The target is a DUF3006 family protein from Ruminococcus.

Target sequence: MTIIDRFEGKYAVLETENGMKNVLRDMLPEEAREGDVVELKNGAYTINKKAAEKRRRELREKLKKLQKEN

Starting minibinder: SKLSKKTMLRIVLEAGQEFNRKIAPGGISPRDKKSLKSVMDAARAGKLNEAFAAVDAMTNRGLSIMIERIGRRIRAQ

Modelled complex:
Amino acid sequence: MTIIDRFEGKYAVLETENGMKNVLRDMLPEEAREGDVVELKNGAYTINKKAAEKRRRELREKLKKLQKEN
Amino acid sequence: SKLSKKTMLRIVLEAGQEFNRKIAPGGISPRDKKSLKSVMDAARAGKLNEAFAAVDAMTNRGLSIMIERIGRRIRAQ
């Protein structure tokens, strides 16, 4: 799973399984935002909005458990 | 058994301090910089719910890191 961590100038910093990597912003769709899940296809990234929403929900459930169950 | 509010506040503060020392120097989003300050300020002020709300406001990366750091510290109690 590859996630947009942040934008730095003309680059986007991606979190991958193997660590952080920089790609040019032009390789991302114009609507891409921090936290989006992206997939590389034919040399270009596409956004998987459903995966990003699912990951956010999963993380929030884990945080709630830490807060309530300890 | 449940941890005390005081212990949870210390855990959250220590997780935020570790994030700031070991992760933030390598670069983090401006949103996570702001949220991290809010987490630590709230924890120092004894405001546990506010500290958790500030963690919840982080990016997916920041949130994931803080969950792992807090969870590890809870398990070490």
């Amino acid at each position: 799973m590859t996630i947009i961590d942040r934008f730095e100038g003309k680059y986007a910093v991606l979190e991958t399984e193997n660590g952080m990597k920089n790609v040019l912003r032009d390789m991302l769709p114009e609507e891409a935002r921090e936290g989006d899940v992206v997939e590389l296809k034919n040399g270009a990234y596409t956004i998987n909005k459903k995966a990003a929403e699912k990951r956010r929900r999963e993380l929030r459930e884990k945080l709630k458990k830490l807060q309530k169950e300890n | 058994s449940k941890l005390s509010k005081k212990t949870m506040l210390r855990i959250v503060l220590e997780a935020g301090q570790e994030f700031n020392r070991k992760i933030a120097p390598g670069g983090i989003s401006p949103r996570d910089k702001k949220s991290l300050k809010s987490v630590m300020d709230a924890a120092r002020a004894g405001k546990l719910n506010e500290a958790f709300a500030a963690v919840d406001a982080m990016t997916n990366r920041g949130l994931s890191i803080m969950i792992e750091r807090i969870g590890r510290r809870i398990r070490a109690q």

All structures and effects on binding here are computed by a model, and none has been measured.

## Trial 1: S38->A

The swap S38->A is predicted to be harmless, scoring about level with the start. Binder position 38 lies in helix 2, and neither serine nor alanine keeps in touch with the target, so the hydroxyl probably adds little to the interface. The start remains the running best.

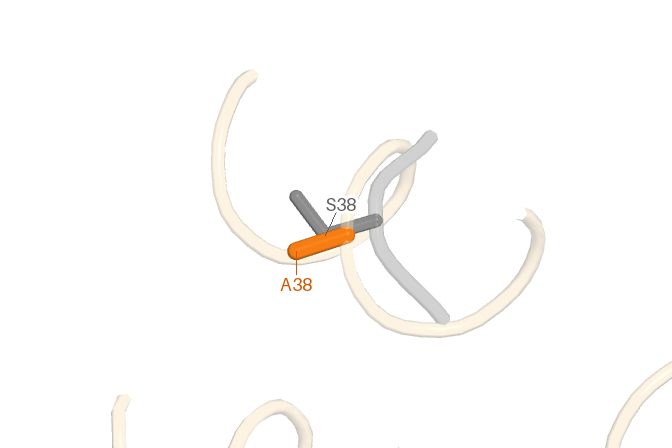
S38->A, with the old side chain gray and the new one orange; target residues are blue in close-ups, but none is near enough to draw here. These views use one predicted model apiece and draw its polar contacts as dashes; the description keeps to bonds found in a majority of the models.

## Trial 2: K2->S

With K2->S, computed binding stays about the same. In the binder's N-terminal loop, lysine only grazes target N70, while serine rests against it. That closer contact brings no clear benefit, and K2 stays.

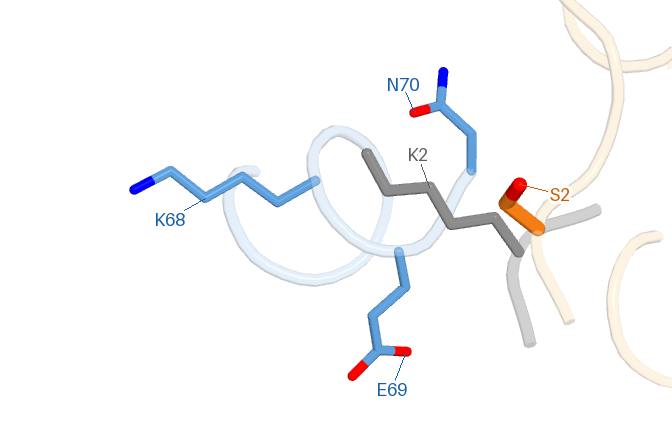
K2->S beside target K68, E69 and N70.

## Trial 3: N60->L

N60->L is predicted to be helpful. In the loop before binder helix 4, asparagine hydrogen-bonds to target R56 and touches L59. Leucine gives up both interactions and settles against target I3, R55 and R56. Arginine has a hydrocarbon stem beneath its charged tip, so these residues plausibly offer a nonpolar patch that suits leucine.

Elsewhere, binder L3 gains a main-chain hydrogen bond with target E69, while binder L63 and I74 lose touch with target L63 and N70, respectively. The L60 design becomes the running best.

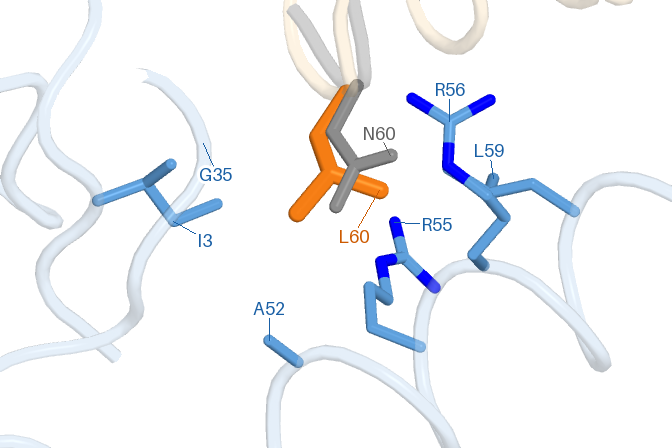
N60->L among target I3, G35, A52, R55, R56 and L59.

## Trial 4: K2->Y/L48->N/I67->Y

Predicted affinity falls with K2->Y/L48->N/I67->Y. In binder helix 4, I67 lies against target L59, K62, L63 and L66, a largely hydrophobic helix face. Tyrosine keeps the others but loses L59, perhaps because its ring fits less well. In helix 3, N48 trades contact with target N70 for a hydrogen bond to Q67, and near the binder's N terminus Y2 lets go of target E69 and N70. Any of these could contribute, and none is kept.

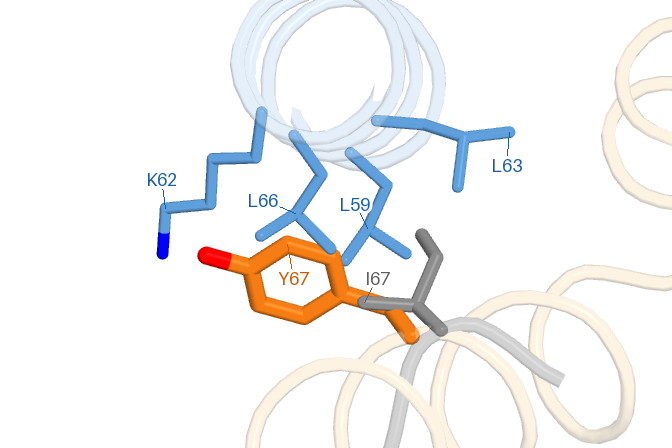
I67->Y facing target L59, K62, L63 and L66.

## Trial 5: S1->K/G27->D/R61->F

The variant S1->K/G27->D/R61->F scores below the running best. At the start of binder helix 4, R61 forms a salt bridge with target D5 and lies along E15 and M20. Phenylalanine has no charge to pair with D5 and retains only E15. The loop swap at binder position 27 also loses a backbone hydrogen bond to target R6, while K1 merely brushes target N70. The lost polar interactions are a likely cause, though their effects cannot be separated. The swaps are dropped.

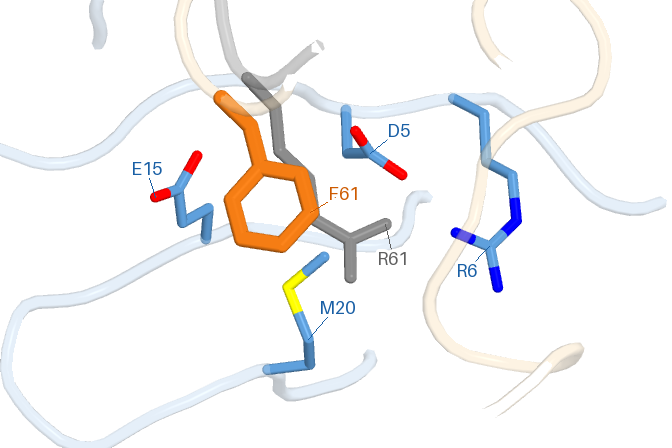
R61->F with target D5, R6, E15 and M20.

## Trial 6: P30->E/S64->P

Computed binding goes up with P30->E/S64->P. Binder position 30, in helix 2, has no lasting target contact in either form. P64 leans on target L59 as serine did, and binder L60 now also reaches target A52. Proline restricts the backbone and is often tolerated in a helix's first turn, so it may steady the start of helix 4 and the adjoining loop. Neither swap is tested alone, and both enter the running best.

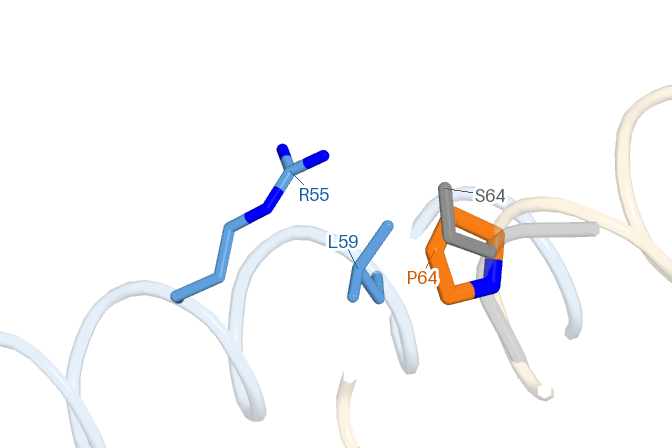
S64->P near target R55 and L59.

## Trial 7: M40->K/N49->D

M40->K/N49->D is predicted to be very harmful. In binder helix 3, aspartate preserves the hydrogen bond from position 49 to target Q67. Position 40, in helix 2, has no stable target contact before or after, yet binder G27 loses its hydrogen bond to target R6. The contacts at the swapped sites do not explain so large a drop, and the pair is discarded.

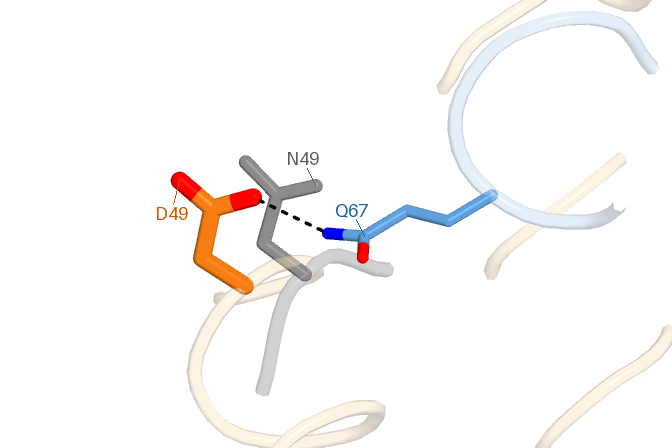
N49->D opposite target Q67.

## Trial 8: V39->T/N49->D

Predicted affinity is about unchanged by V39->T/N49->D. Binder D49 again hydrogen-bonds to target Q67, and position 39 in helix 2 stays off the interface. Since D49 is tolerated here, M40->K is the likelier cause of the previous drop, possibly because a charge there disturbs the binder's fold. The running best stays as it is.

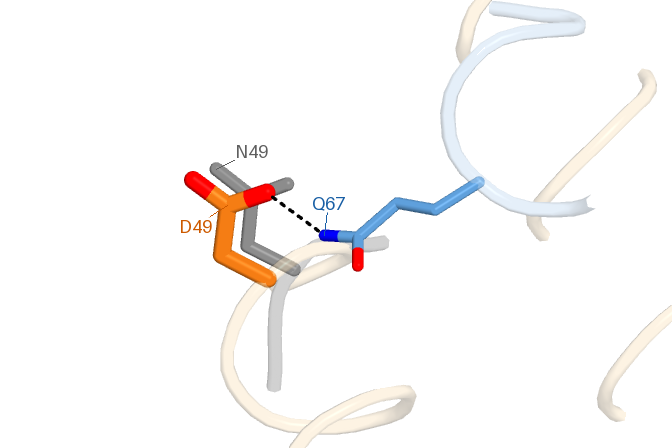
N49->D and target Q67.

## Trial 9: I28->M/T59->S/R61->K

With I28->M/T59->S/R61->K, predicted binding is weaker. Binder K61 keeps the salt bridge to target D5 and the contact with E15, but no longer reaches M20. In the binder's loops, M28 loses a faint touch on target D5 and R6, neighbouring G27 loses its hydrogen bond to R6, and S59 skims target R56 as threonine did. Charge alone may not replace arginine's long, flat-ended side chain, although the loop changes could also be responsible. Nothing is carried forward.

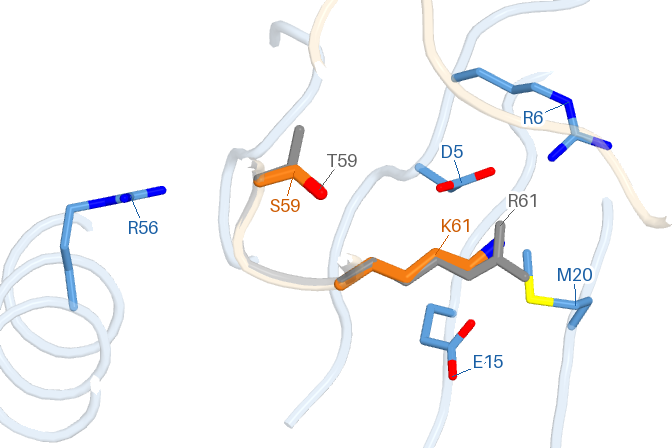
R61->K and T59->S with target D5, R6, E15, M20 and R56.

## Trial 10: N49->D/T59->S/R69->M

The combination N49->D/T59->S/R69->M scores above the running best. Binder D49 holds the hydrogen bond to target Q67, S59 still just grazes target R56, and position 69 in helix 4 has no regular target partner as arginine or methionine. These unchanged contacts leave the gain unexplained, and no single swap can take the credit. All three join the running best.

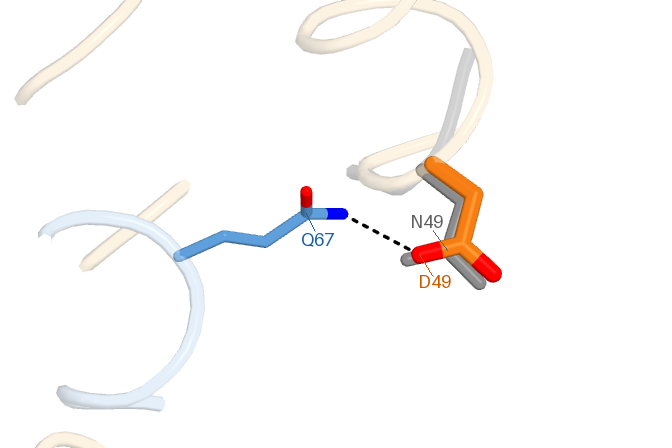
N49->D next to target Q67.

## Trial 11: D49->L/L60->E

Computed binding goes down with D49->L/L60->E. Binder E60 forms salt bridges with target R55 and R56 and touches I3 and G35, but loses A52. Binder L49 cannot make the side-chain hydrogen bond to target Q67. The new salt bridges may fail to repay the cost of stripping water from glutamate, or the lost hydrogen bond may matter more. D49 and L60 stay.

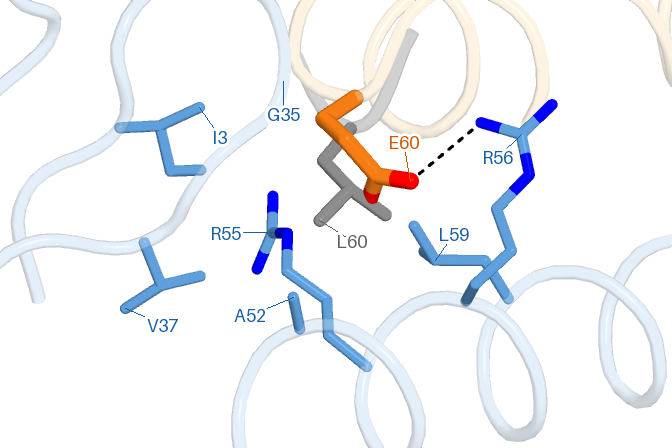
L60->E amid target I3, G35, V37, A52, R55, R56 and L59.

## Trial 12: L60->F

With L60->F alone, predicted affinity falls sharply. Phenylalanine keeps leucine's target partners, I3, A52, R55 and R56, and adds V37 and L59. Touching more residues need not mean fitting better: the rigid ring may crowd a site that accommodates leucine's smaller, branched shape. The running best keeps leucine.

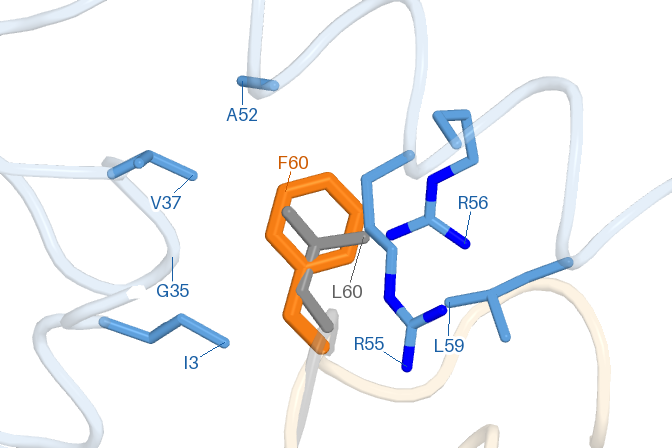
L60->F surrounded by target I3, G35, V37, A52, R55, R56 and L59.

## Trial 13: D49->T/L60->W/I67->W

D49->T/L60->W/I67->W scores far below the running best. The binder can no longer be placed reliably on the target, so its new contacts are unknown. The swaps alter the partner of target Q67 and put tryptophan at two sites held by aliphatic side chains, one beside target I3 and one along the leucine-rich helix. Excess bulk would fit the earlier aromatic trials at binder positions 60 and 67, but that is an inference. The variant is set aside.

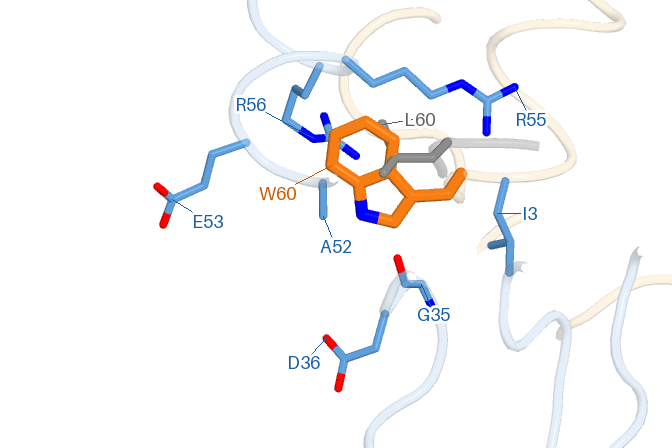
L60->W with target I3, G35, D36, A52, E53, R55 and R56.

## Trial 14: L63->W/P64->L

Predicted binding is much weaker with L63->W/P64->L. In the running best, binder L63 and P64 both sit against target L59, whereas the variant has no dependable bound arrangement. Larger side chains may keep helix 4 from seating, and any backbone restraint from proline is gone. Neither swap is retained.

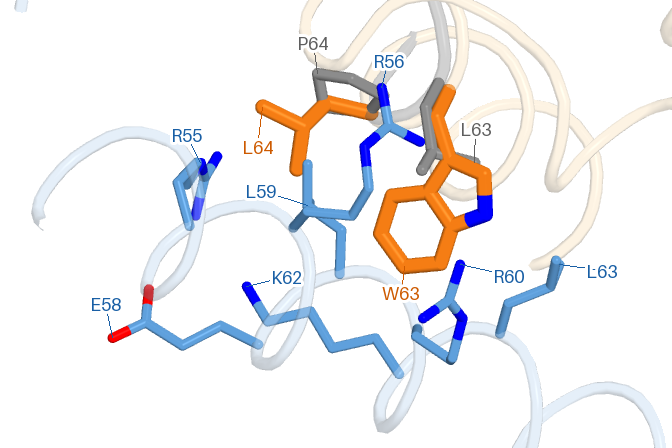
L63->W/P64->L laid onto the earlier design's pose, near target R55, R56, L59, K62 and L63.

## Trial 15: S4->Q/I28->R

S4->Q/I28->R is predicted to be strongly harmful. Both sit in binder loops. Q4 picks up a glancing contact with target N70, and R28 loses isoleucine's light touch on target D5 and R6. Such small changes hardly explain the result, though I28 may help shape the loop that carries G27. The running best is unchanged.

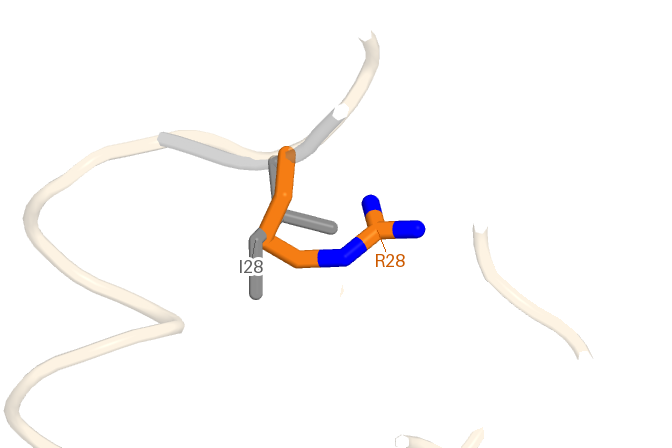
I28->R, with the old binder laid onto the new pose and no target residue near enough to draw.

## Trial 16: R31->Q/K33->E/L60->N

Computed binding goes down steeply with R31->Q/K33->E/L60->N. In binder helix 2, Q31 removes a positive charge near target R56, and position 33 remains off the interface. Binder N60 regains its hydrogen bond to target R56 and touches G35, but leaves I3, A52 and R55. Binder R61 switches its salt bridge from target D5 to E34, and G27 loses its bond to target R6. Losing leucine probably contributes, in line with trial 3, but the charge changes may too. All three swaps are dropped.

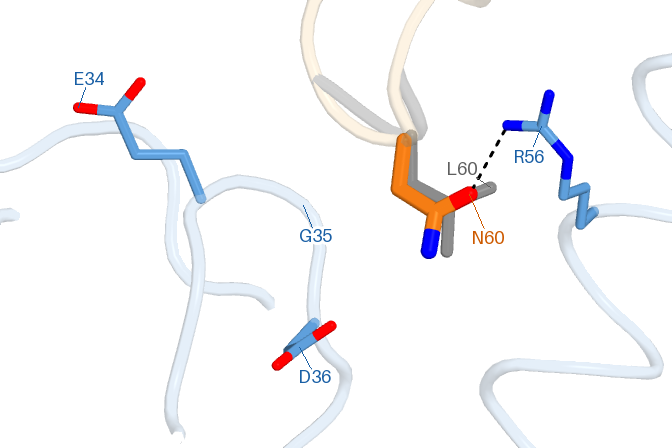
L60->N, with the old binder laid onto the new pose, beside target E34, G35, D36 and R56.

## Trial 17: R61->A

R61->A makes predicted binding far weaker. Alanine still touches target D5, but loses the salt bridge and the contacts with E15 and M20. This single swap suggests that arginine's interactions far outweigh any repulsion from nearby target R6. R61 stays.

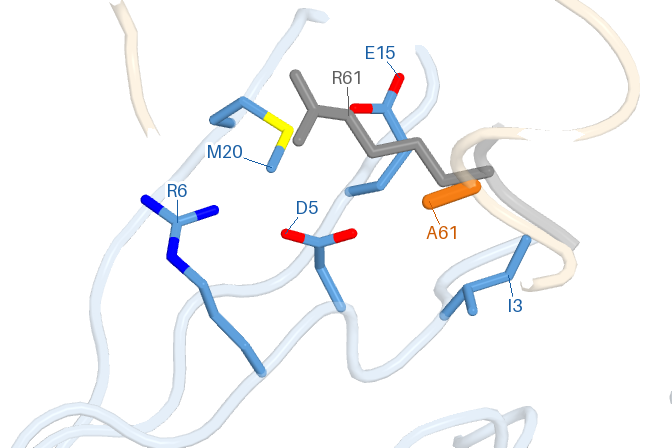
R61->A with target I3, D5, R6, E15 and M20.

## What this target wants

The overall best is the design from trial 10. It carries P30->E/N49->D/T59->S/N60->L/S64->P/R69->M, scores far above the start and has a confidently predicted interface.

Final minibinder: SKLSKKTMLRIVLEAGQEFNRKIAPGGISERDKKSLKSVMDAARAGKLDEAFAAVDAMSLRGLPIMIEMIGRRIRAQ

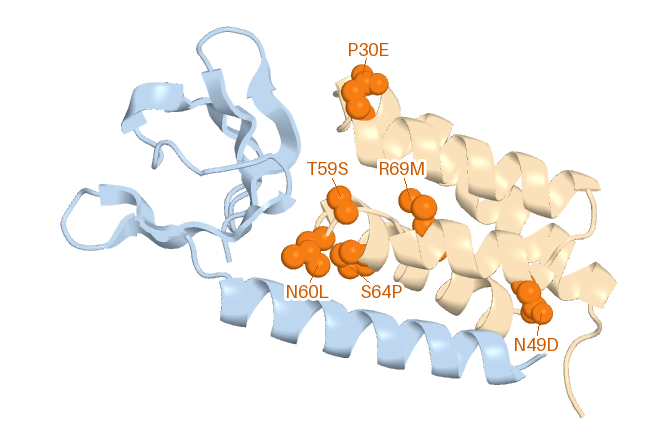
The final complex, with the target pale blue, the binder pale orange and side chains that differ from the start as orange spheres.

The predictions most clearly favor leucine at binder position 60, nestled against target I3, A52, R55 and R56, and arginine at 61, pairing with target D5 and reaching E15 and M20. Single swaps support both.

Along the target helix bearing L59, L63 and L66, the modelled interface uses nonpolar binder residues: F52, V55, L63, P64, I67, I70 and I74. Around them, binder D49 hydrogen-bonds to target Q67, D56 pairs with target R60, and the G27 backbone bonds to target R6. None of these positions is tested alone, so the case for them is less direct.

The predictions disfavor phenylalanine at binder position 60 and alanine at 61. From combined swaps, and so less certainly, they also argue against polar residues or tryptophan at 60, lysine or phenylalanine at 61, extra bulk at 63, 64 and 67, and positive charge at 28 or 40.